# Designing a minibinder for a deazaflavin-dependent oxidoreductase

The target is a deazaflavin-dependent oxidoreductase (nitroreductase family) from Actinomycetes.

Target sequence: MPMPRAFRSLSRVLNPVVRPLAGRLPPLALVHHTGRRTGRAYSTPVMAFPTGAGWVIALAYGSDVQWLRNAEHAGGADLTRAGRRHRAAALRRVPAAEAAGLLPAWARAVMRLADVRDYLVLTPA

Starting minibinder: DEEDKEFFAFLEKLLPKVASNEKGRKLIELWKEAALEQLSKTNPEAYKALESLDDKTIDIVIFAYLLVFVIQFEEEEK

Predicted starting complex, target first:
């Protein structure tokens, strides 16, 4: 899913400001994952919303992304959100219809605007 | 919700800082126009609903929309 050209300039301007805050400013969060081939530690910013048992993450670029492949290979990942690091050992892909009931109303509206169809439910260890 | 309030307060503070000079103002206008164009093509029903909102609310919603894509973009650096 390609990003429109104008959004790339936004990424270059915003990410230096937003990325340092991702672990501290919900709904932003950091997914910590280990490269399948390299063994190196990475962190990837996401939007993660609390559920009754864990979190739901909107997959803006679909489910075929490197950080999710790394997390699934490892059988889980850590999530830093609101200044706390959590172990998320269960990863479940869910359809948009199920995710809609898990999101706050404003986030549901934004995700509908963005036509985000893929979601991930994380449950702590 | 308190977490939601903090997030929206951050967005409300960020926009004026970026717009504090002519280059930043032009970038915000470009990004807003690109987002509205993309939205009108991909989700025309939602685009139409935005027209009923005041400009400040539209700006906040559009930047939340942009953040959905921007923060997750850099997965293929290597």
């Amino acid at each position: 899913m390609p990003m429109p050209r104008a959004f790339r300039s936004l990424s270059r301007v915003l990410n230096p400001v937003v990325r340092p805050l991702a672990g501290r400013l919900p709904p932003l969060a950091l997914v910590h994952h280990t490269g399948r081939r390299t063994g190196r530690a990475y962190s990837t910013p996401v939007m993660a919303f609390p559920t009754g048992a864990g979190w739901v993450i909107a997959l803006a670029y679909g489910s075929d992304v490197q950080w999710l492949r790394n997390a699934e290979h490892a059988g889980g990942a850590d999530l830093t959100r609101a200044g706390r690091r959590h172990r998320a050992a269960a990863l479940r892909r869910v359809p948009a219809a199920e995710a809609a009931g898990l999101l706050p109303a404003w986030a549901r509206a934004v995700m509908r605007l963005a036509d985000v169809r893929d979601y991930l439910v994380l449950t702590p260890a | 919700d308190e977490e939601d309030k903090e997030f929206f307060a951050f967005l409300e503070k960020l926009l004026p800082k970026v717009a504090s000079n002519e280059k930043g103002r032009k970038l915000i206008e470009l990004w807003k126009e690109a987002a509205l164009e993309q939205l009108s093509k991909t989700n025309p029903e939602a685009y139409k609903a935005l027209e009923s909102l005041d400009d400040k609310t539209i700006d906040i919603v559009i930047f939340a929309y942009l953040l959905v894509f921007v923060i997750q973009f850099e997965e293929e650096e290597k």

Every structure and binding effect here is a computational prediction, with no experimental measurement behind it.

## The binder's fourth helix

The first mutant gives the binder alanine in place of Val68, valine in place of Ile71 and phenylalanine in place of Glu75. The predicted outcome for target engagement is a loss. In the incumbent, for now the starting design, Val68 rests against the target's Met47, Met111 and Ala114, and Ile71 against its Val18, Val46 and Met47. Trimming both may underfill this greasy patch, but the mutant cannot be placed reliably enough to tell.

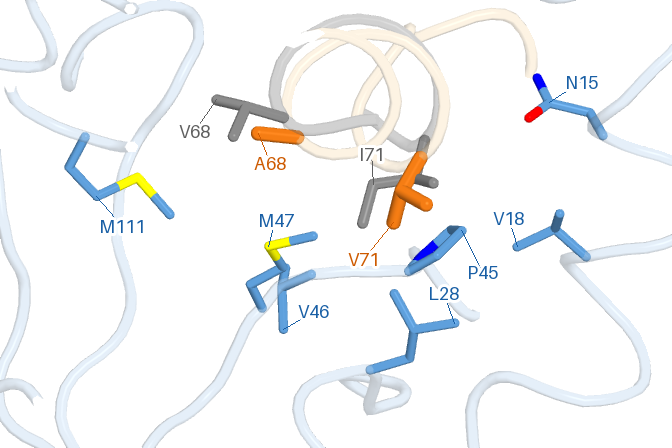
Valine in place of Ile71 and alanine in place of Val68 near target Val46, Met47 and Met111, with old side chains gray, new ones orange and target residues blue. Here and below, any dashes link polar atoms that lie close in one sampled model; the text goes by what most predictions agree on, which may be fewer bonds.

Next come alanine in place of Glu3, proline in place of Val68 and threonine in place of Val70. For binding, the set is predicted to be severely detrimental. No trustworthy pose emerges, and each swap is suspect. Alanine cannot keep Glu3's salt bridge to target Arg81, proline tends to break helices, and threonine brings a hydroxyl to where Val70 meets the target's Leu10 and Ser11.

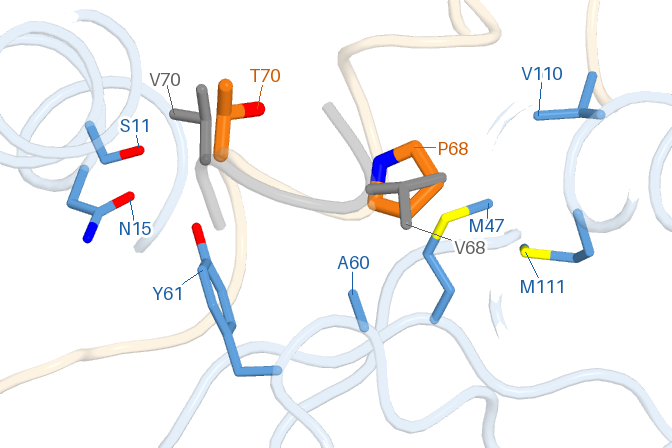
Proline in place of Val68 and threonine in place of Val70, with target Ser11, Met47 and Met111.

With glutamine in place of Leu27, methionine in place of Tyr65 and leucine in place of Gln72, the binder is expected to bind far less strongly. Its position becomes uncertain. The incumbent's Gln72 hydrogen-bonds to the backbone of target Ala58 and Ala60, which a leucine side chain cannot do. Changing Tyr65, which lies against target Phe7, Leu113 and Ala114, may also contribute.

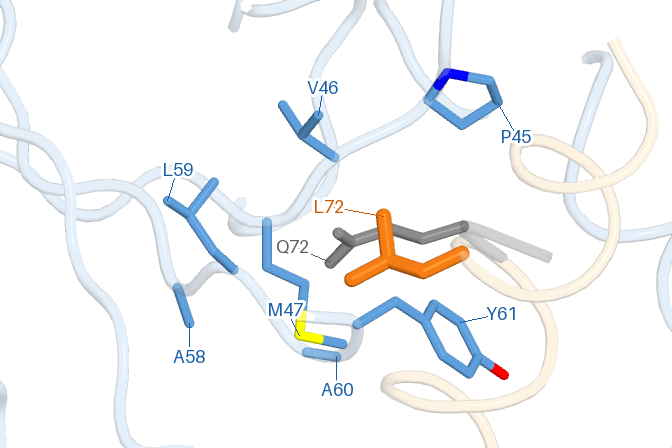
Leucine in place of Gln72, with target Val46, Ala58, Ala60 and Tyr61.

Asparagine in place of Asp4, histidine in place of Leu66 and phenylalanine in place of Glu74 are together modelled as harmful to binding. Asn4 still touches target Trp106 but lacks the aspartate's hydrogen bond, and His66 sets a polar ring against the target's oily Phe7 and Leu10. These likely costs seem to outweigh the new contacts, including those of Phe74 with target Asn15 and Pro45.

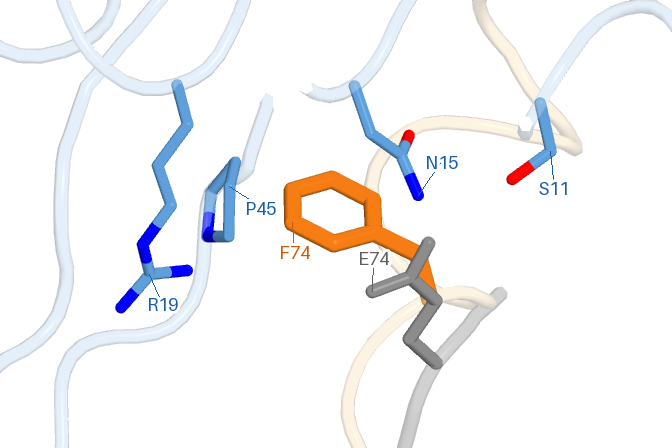
Phenylalanine in place of Glu74, with target Asn15, Arg19 and Pro45.

Aspartate in place of Ile71, paired with leucine in place of Glu74, brings a large loss in predicted affinity. The model finds no convincing arrangement. Glu74 has no steady partner in the incumbent, so suspicion falls on Asp71: burying a charge among the target's Val18, Val46 and Met47 would strip it of water with little in return.

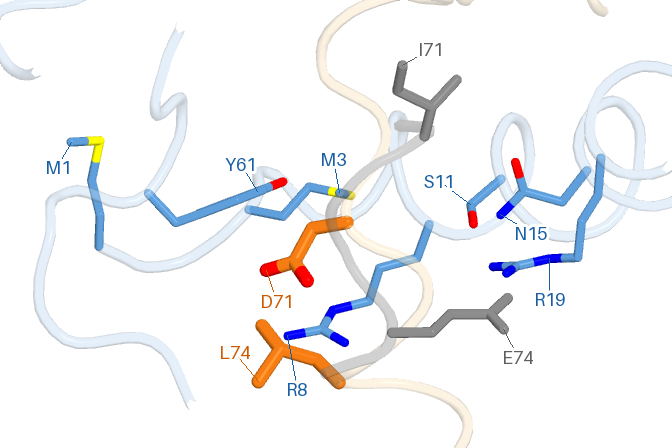
Aspartate in place of Ile71 and leucine in place of Glu74, laid onto the incumbent's pose, with target Ser11, Asn15, Arg19 and Tyr61.

Now take lysine in place of Leu67, tyrosine in place of Phe73 and phenylalanine in place of Glu75. The computed outcome is a steep loss of engagement, with no dependable pose. Leu67 only grazes the target's Leu14, Val18 and Met47, yet these would be poor company for a charge. Tyrosine also adds a hydroxyl to a ring that sits against target Met3 and Tyr61.

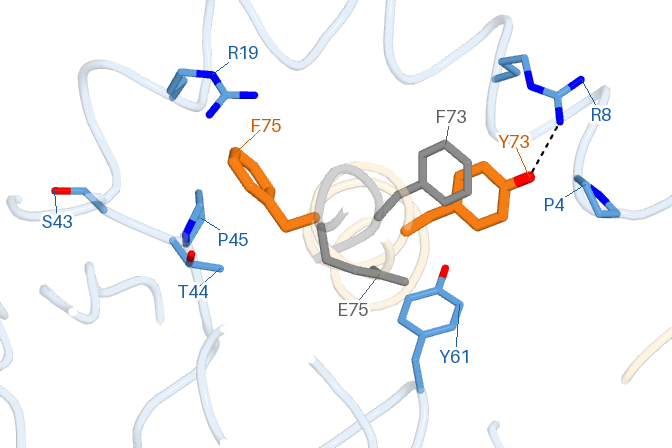
Tyrosine in place of Phe73 and phenylalanine in place of Glu75, with target Arg19, Thr44, Pro45 and Tyr61.

For binding, serine in place of Phe69 with leucine in place of Ile71 is predicted to be detrimental. The incumbent's Phe69 spans the target's Phe7, Tyr61 and Ala114, a reach serine probably cannot match, while leucine changes the shape presented to target Val46 and Met47. The docking is too uncertain to separate these effects.

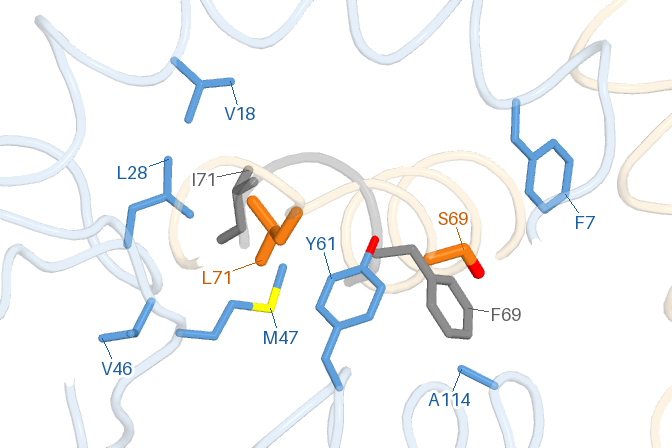
Serine in place of Phe69 and leucine in place of Ile71, with target Phe7, Val46, Met47 and Tyr61.

## Helices 1 and 4, from target Trp106 to Tyr61

A mutant with glycine in place of Asp4, lysine in place of Phe7 and alanine in place of Val61 is expected to bind less strongly. It settles into no clear position. Glycine gives up Asp4's hydrogen bond to target Trp106, and lysine replaces a ring that leans on target Pro27 and Trp106, so helix 1 plausibly loses its footing. The binder's Val61 only brushes target Leu113.

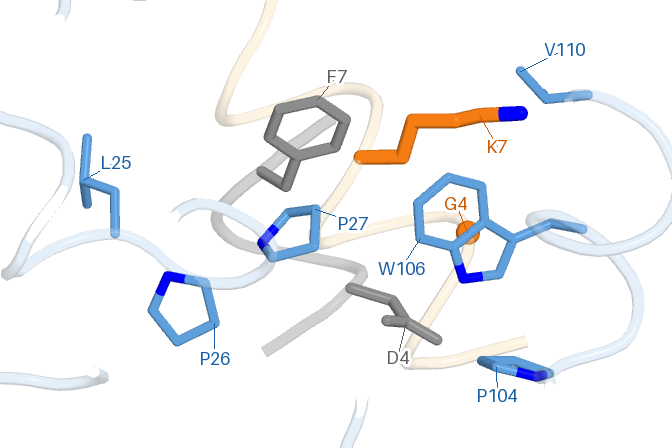
Lysine in place of Phe7 and glycine in place of Asp4, with target Pro26, Pro27 and Trp106.

Lysine in place of Glu3 and leucine in place of Gln72 are jointly modelled as harmful to binding. The pose is unresolved, but both swaps remove polar partners. Lys3 offers a like charge to target Arg81 where there was a salt bridge, and Leu72 again lacks the amide that bonds to the target's backbone.

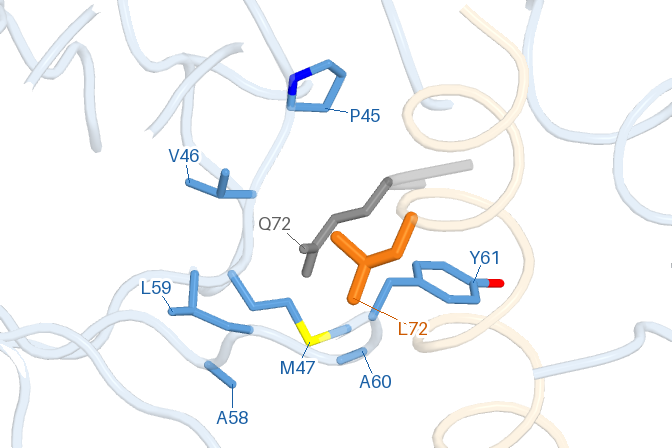
Leucine in place of Gln72, with target Ala58, Leu59, Ala60 and Tyr61.

Arginine in place of Glu6, leucine in place of Phe69 and alanine in place of Val70 leave predicted affinity near parity, so the incumbent stays. Arg6, like the glutamate, just skims target Leu25. Leu69 keeps the contact with target Phe7 and the backbone hydrogen bond to Tyr61, though it no longer nestles against Tyr61 or Ala114. Ala70 touches target Leu10 and Leu14, and the binder's Leu67 sits more firmly against target Val18 and Met47, perhaps compensating. An aromatic ring at position 69 appears dispensable.

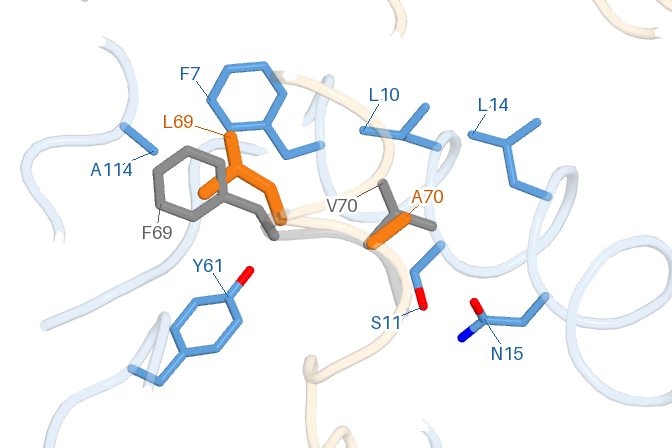
Alanine in place of Val70 and leucine in place of Phe69, with target Phe7, Leu10, Leu14 and Tyr61.

With alanine in place of Phe8 and lysine in place of Glu75, the predicted outcome for engagement is a loss. The mutant has no reliable placement. Phe8 lies against target Trp106, and a methyl group can hardly replace that ring-to-ring contact. Glu75 has no lasting partner, although reversing its charge could still matter.

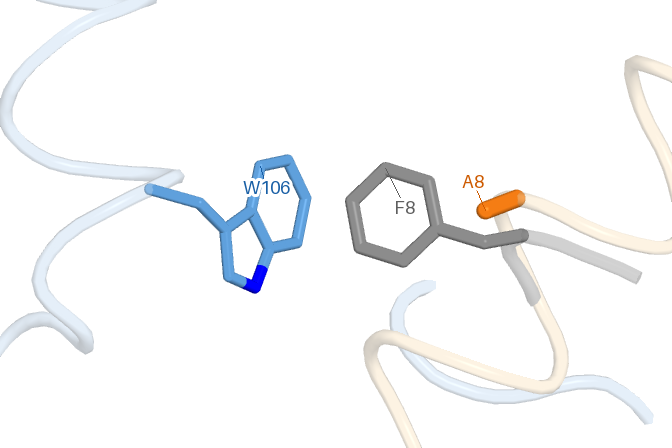
Alanine in place of Phe8, with target Trp106.

For binding, glutamine in place of Phe8 plus leucine in place of Gln72 is computed to be detrimental. Again the complex is poorly defined. Glutamine is probably a weak substitute for a ring beside target Trp106, and Leu72 forfeits the bonds to target Ala58 and Ala60. Both positions look important, though neither is changed alone.

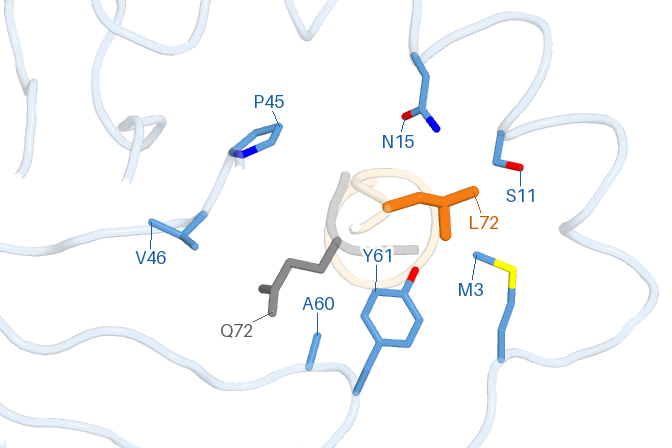
Leucine in place of Gln72, with target Val46, Ala60 and Tyr61.

## Helix 2 and the target's N-terminus

The mutant with methionine in place of Trp31 and tyrosine in place of Ala34 is expected to bind about as strongly as the incumbent, and is not kept. Met31 holds on to target Leu10, trading Val13 for Ala6 and Phe7, while Tyr34 meets target Met1 and Pro4 instead of Phe7. Elsewhere, the binder's Leu27 gains contacts, but its Asn43, Ala64 and Val68 lose some with the target's 110–114 stretch. The changes seem to cancel.

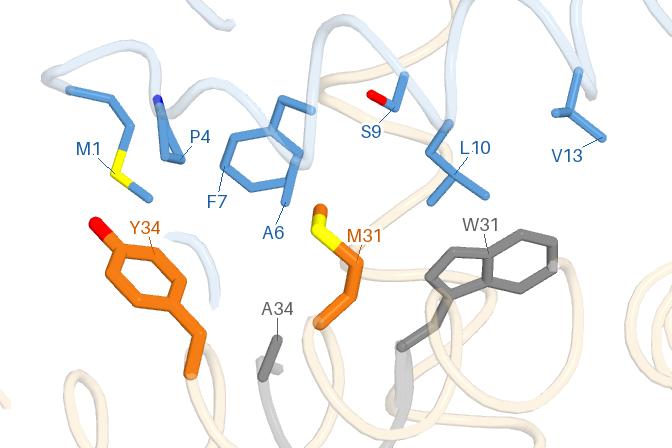
Methionine in place of Trp31 and tyrosine in place of Ala34, with target Met1, Pro4, Phe7 and Leu10.

## Helix 4 and its neighbors, around target Ala60 and Pro45

Lysine in place of Phe69 and glutamine in place of Glu76 are together modelled as highly beneficial to binding, and this mutant becomes the incumbent. Lys69 preserves the contacts with target Phe7 and Tyr61, including the backbone hydrogen bond, and adds a hydrogen bond to the backbone of target Ala60. Its long hydrocarbon stem can stand in for the ring while its amine donates to a carbonyl oxygen.

Gln76 makes no steady contact here, which points to lysine as the likelier cause, though the pair is not separated. The binder also shifts: its Leu27 gains target Ala6, Ser9 and Leu10, while its Asn43 lets go of target Arg112.

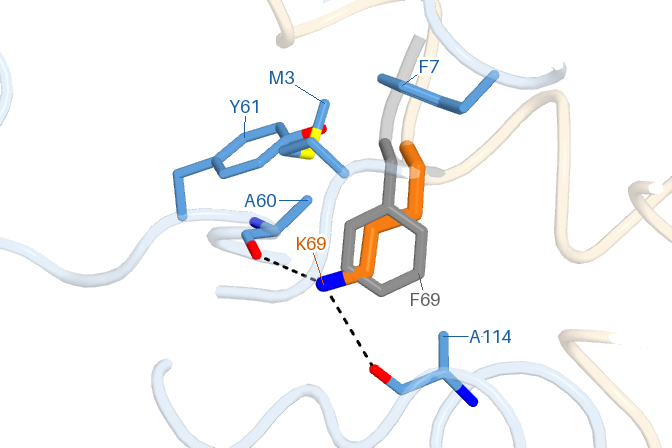
Lysine in place of Phe69, with target Phe7, Ala60, Tyr61 and Ala114.

On that background, methionine in place of Ala46, valine in place of Tyr65 and phenylalanine in place of Glu75 give a gain in predicted affinity, and all three carry forward. Met46, on helix 3, reaches target Arg112 and Leu113 where alanine had no steady contact. Val65 keeps target Leu113 and Ala114 and adds Val110. Glu75 had come to touch target Thr44, and Phe75 extends that contact to Arg19 and Pro45.

Broader nonpolar coverage is a plausible reason, but the credit is shared. Phe75 also appears in two earlier losing mutants, so its companions evidently matter.

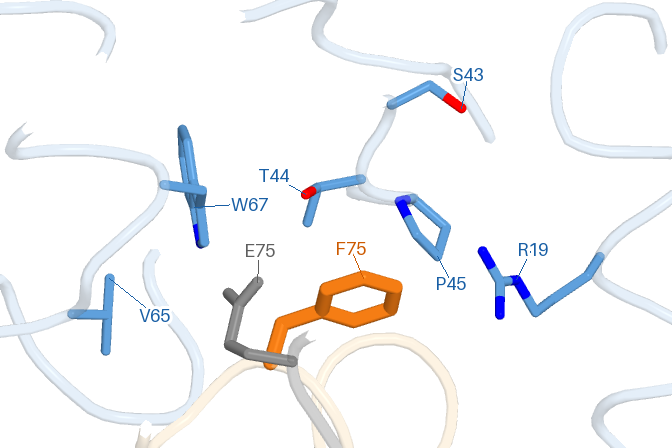
Phenylalanine in place of Glu75, with target Arg19, Thr44 and Pro45.

With serine in place of Ala9 and valine in place of Ile71, the predicted outcome is essentially no change, and the incumbent stands. Position 9 has no steady target contact either way. Val71 retains the isoleucine's contacts with target Pro45 and Val46 and adds Leu28, while a few contacts slip elsewhere. Valine is tolerated here, so it need not explain the first mutant's loss.

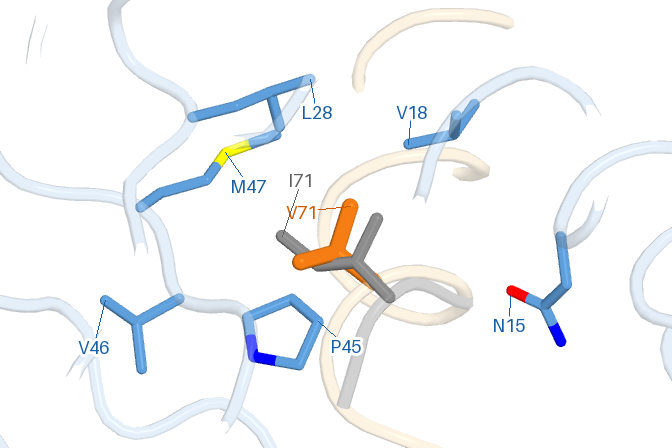
Valine in place of Ile71, with target Leu28, Pro45 and Val46.

For binding, valine in place of Glu37 with glutamate in place of Lys69 is predicted to be severely detrimental. Position 37 has no stable target partner before or after. The incumbent's Lys69 hydrogen-bonds to the backbone of both Ala60 and Ala114 on the target. Glu69 loses those bonds, although it keeps target Phe7 and the backbone bond to Tyr61. A carboxylate cannot donate to carbonyl oxygens and is repelled by them, which may explain why it fares so much worse than the earlier, neutral leucine.

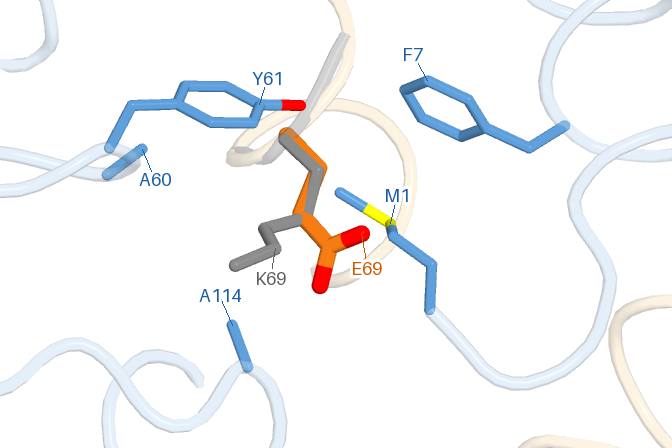
Glutamate in place of Lys69, with target Phe7, Ala60, Tyr61 and Ala114.

## The whole interface

The best design carries Met46, Val65, Lys69, Phe75 and Gln76. It has a confidently modelled interface and is predicted to bind far better than the starting minibinder.

Final sequence: DEEDKEFFAFLEKLLPKVASNEKGRKLIELWKEAALEQLSKTNPEMYKALESLDDKTIDIVIFAVLLVKVIQFEFQEK

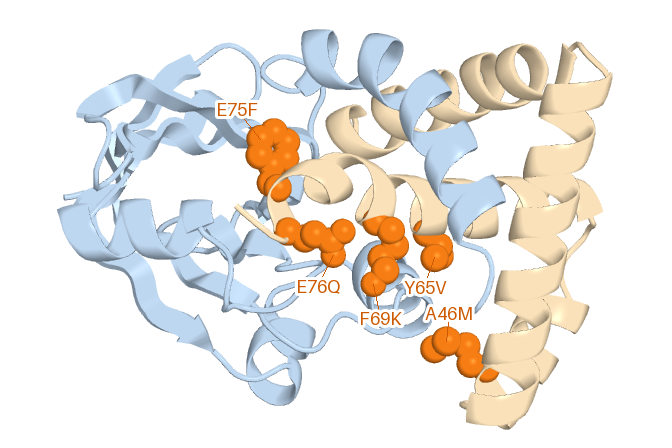
The final complex, with the target pale blue, the binder pale orange and side chains that differ from the start as orange spheres.

The predictions favor a mostly nonpolar helix 4 with well-placed hydrogen-bond donors. At binder position 69 they prefer lysine, which reaches the backbone of target Ala60 and Ala114. At 72 they favor glutamine, bonding to target Ala58 and Ala60. Around these, positions 66–68, 70 and 71 suit hydrophobic side chains facing the target's N-terminal helix, Val46 and Met47. The binder's Met46, Val65 and Phe75 are favored as a set, extending the contact surface at target Leu113 and Pro45.

On helix 1, the models favor keeping Phe7, Phe8 and Asp4 against target Trp106, and Glu3 opposite target Arg81. Helix 2 appears more forgiving at positions 31 and 34.

Since swaps always come in groups, the warnings are inferences. The predictions argue against an acid at binder position 69 or 71, proline at 68, leucine at 72, polar or charged residues at 66 and 67, and stripping the aromatic rings from positions 7 and 8.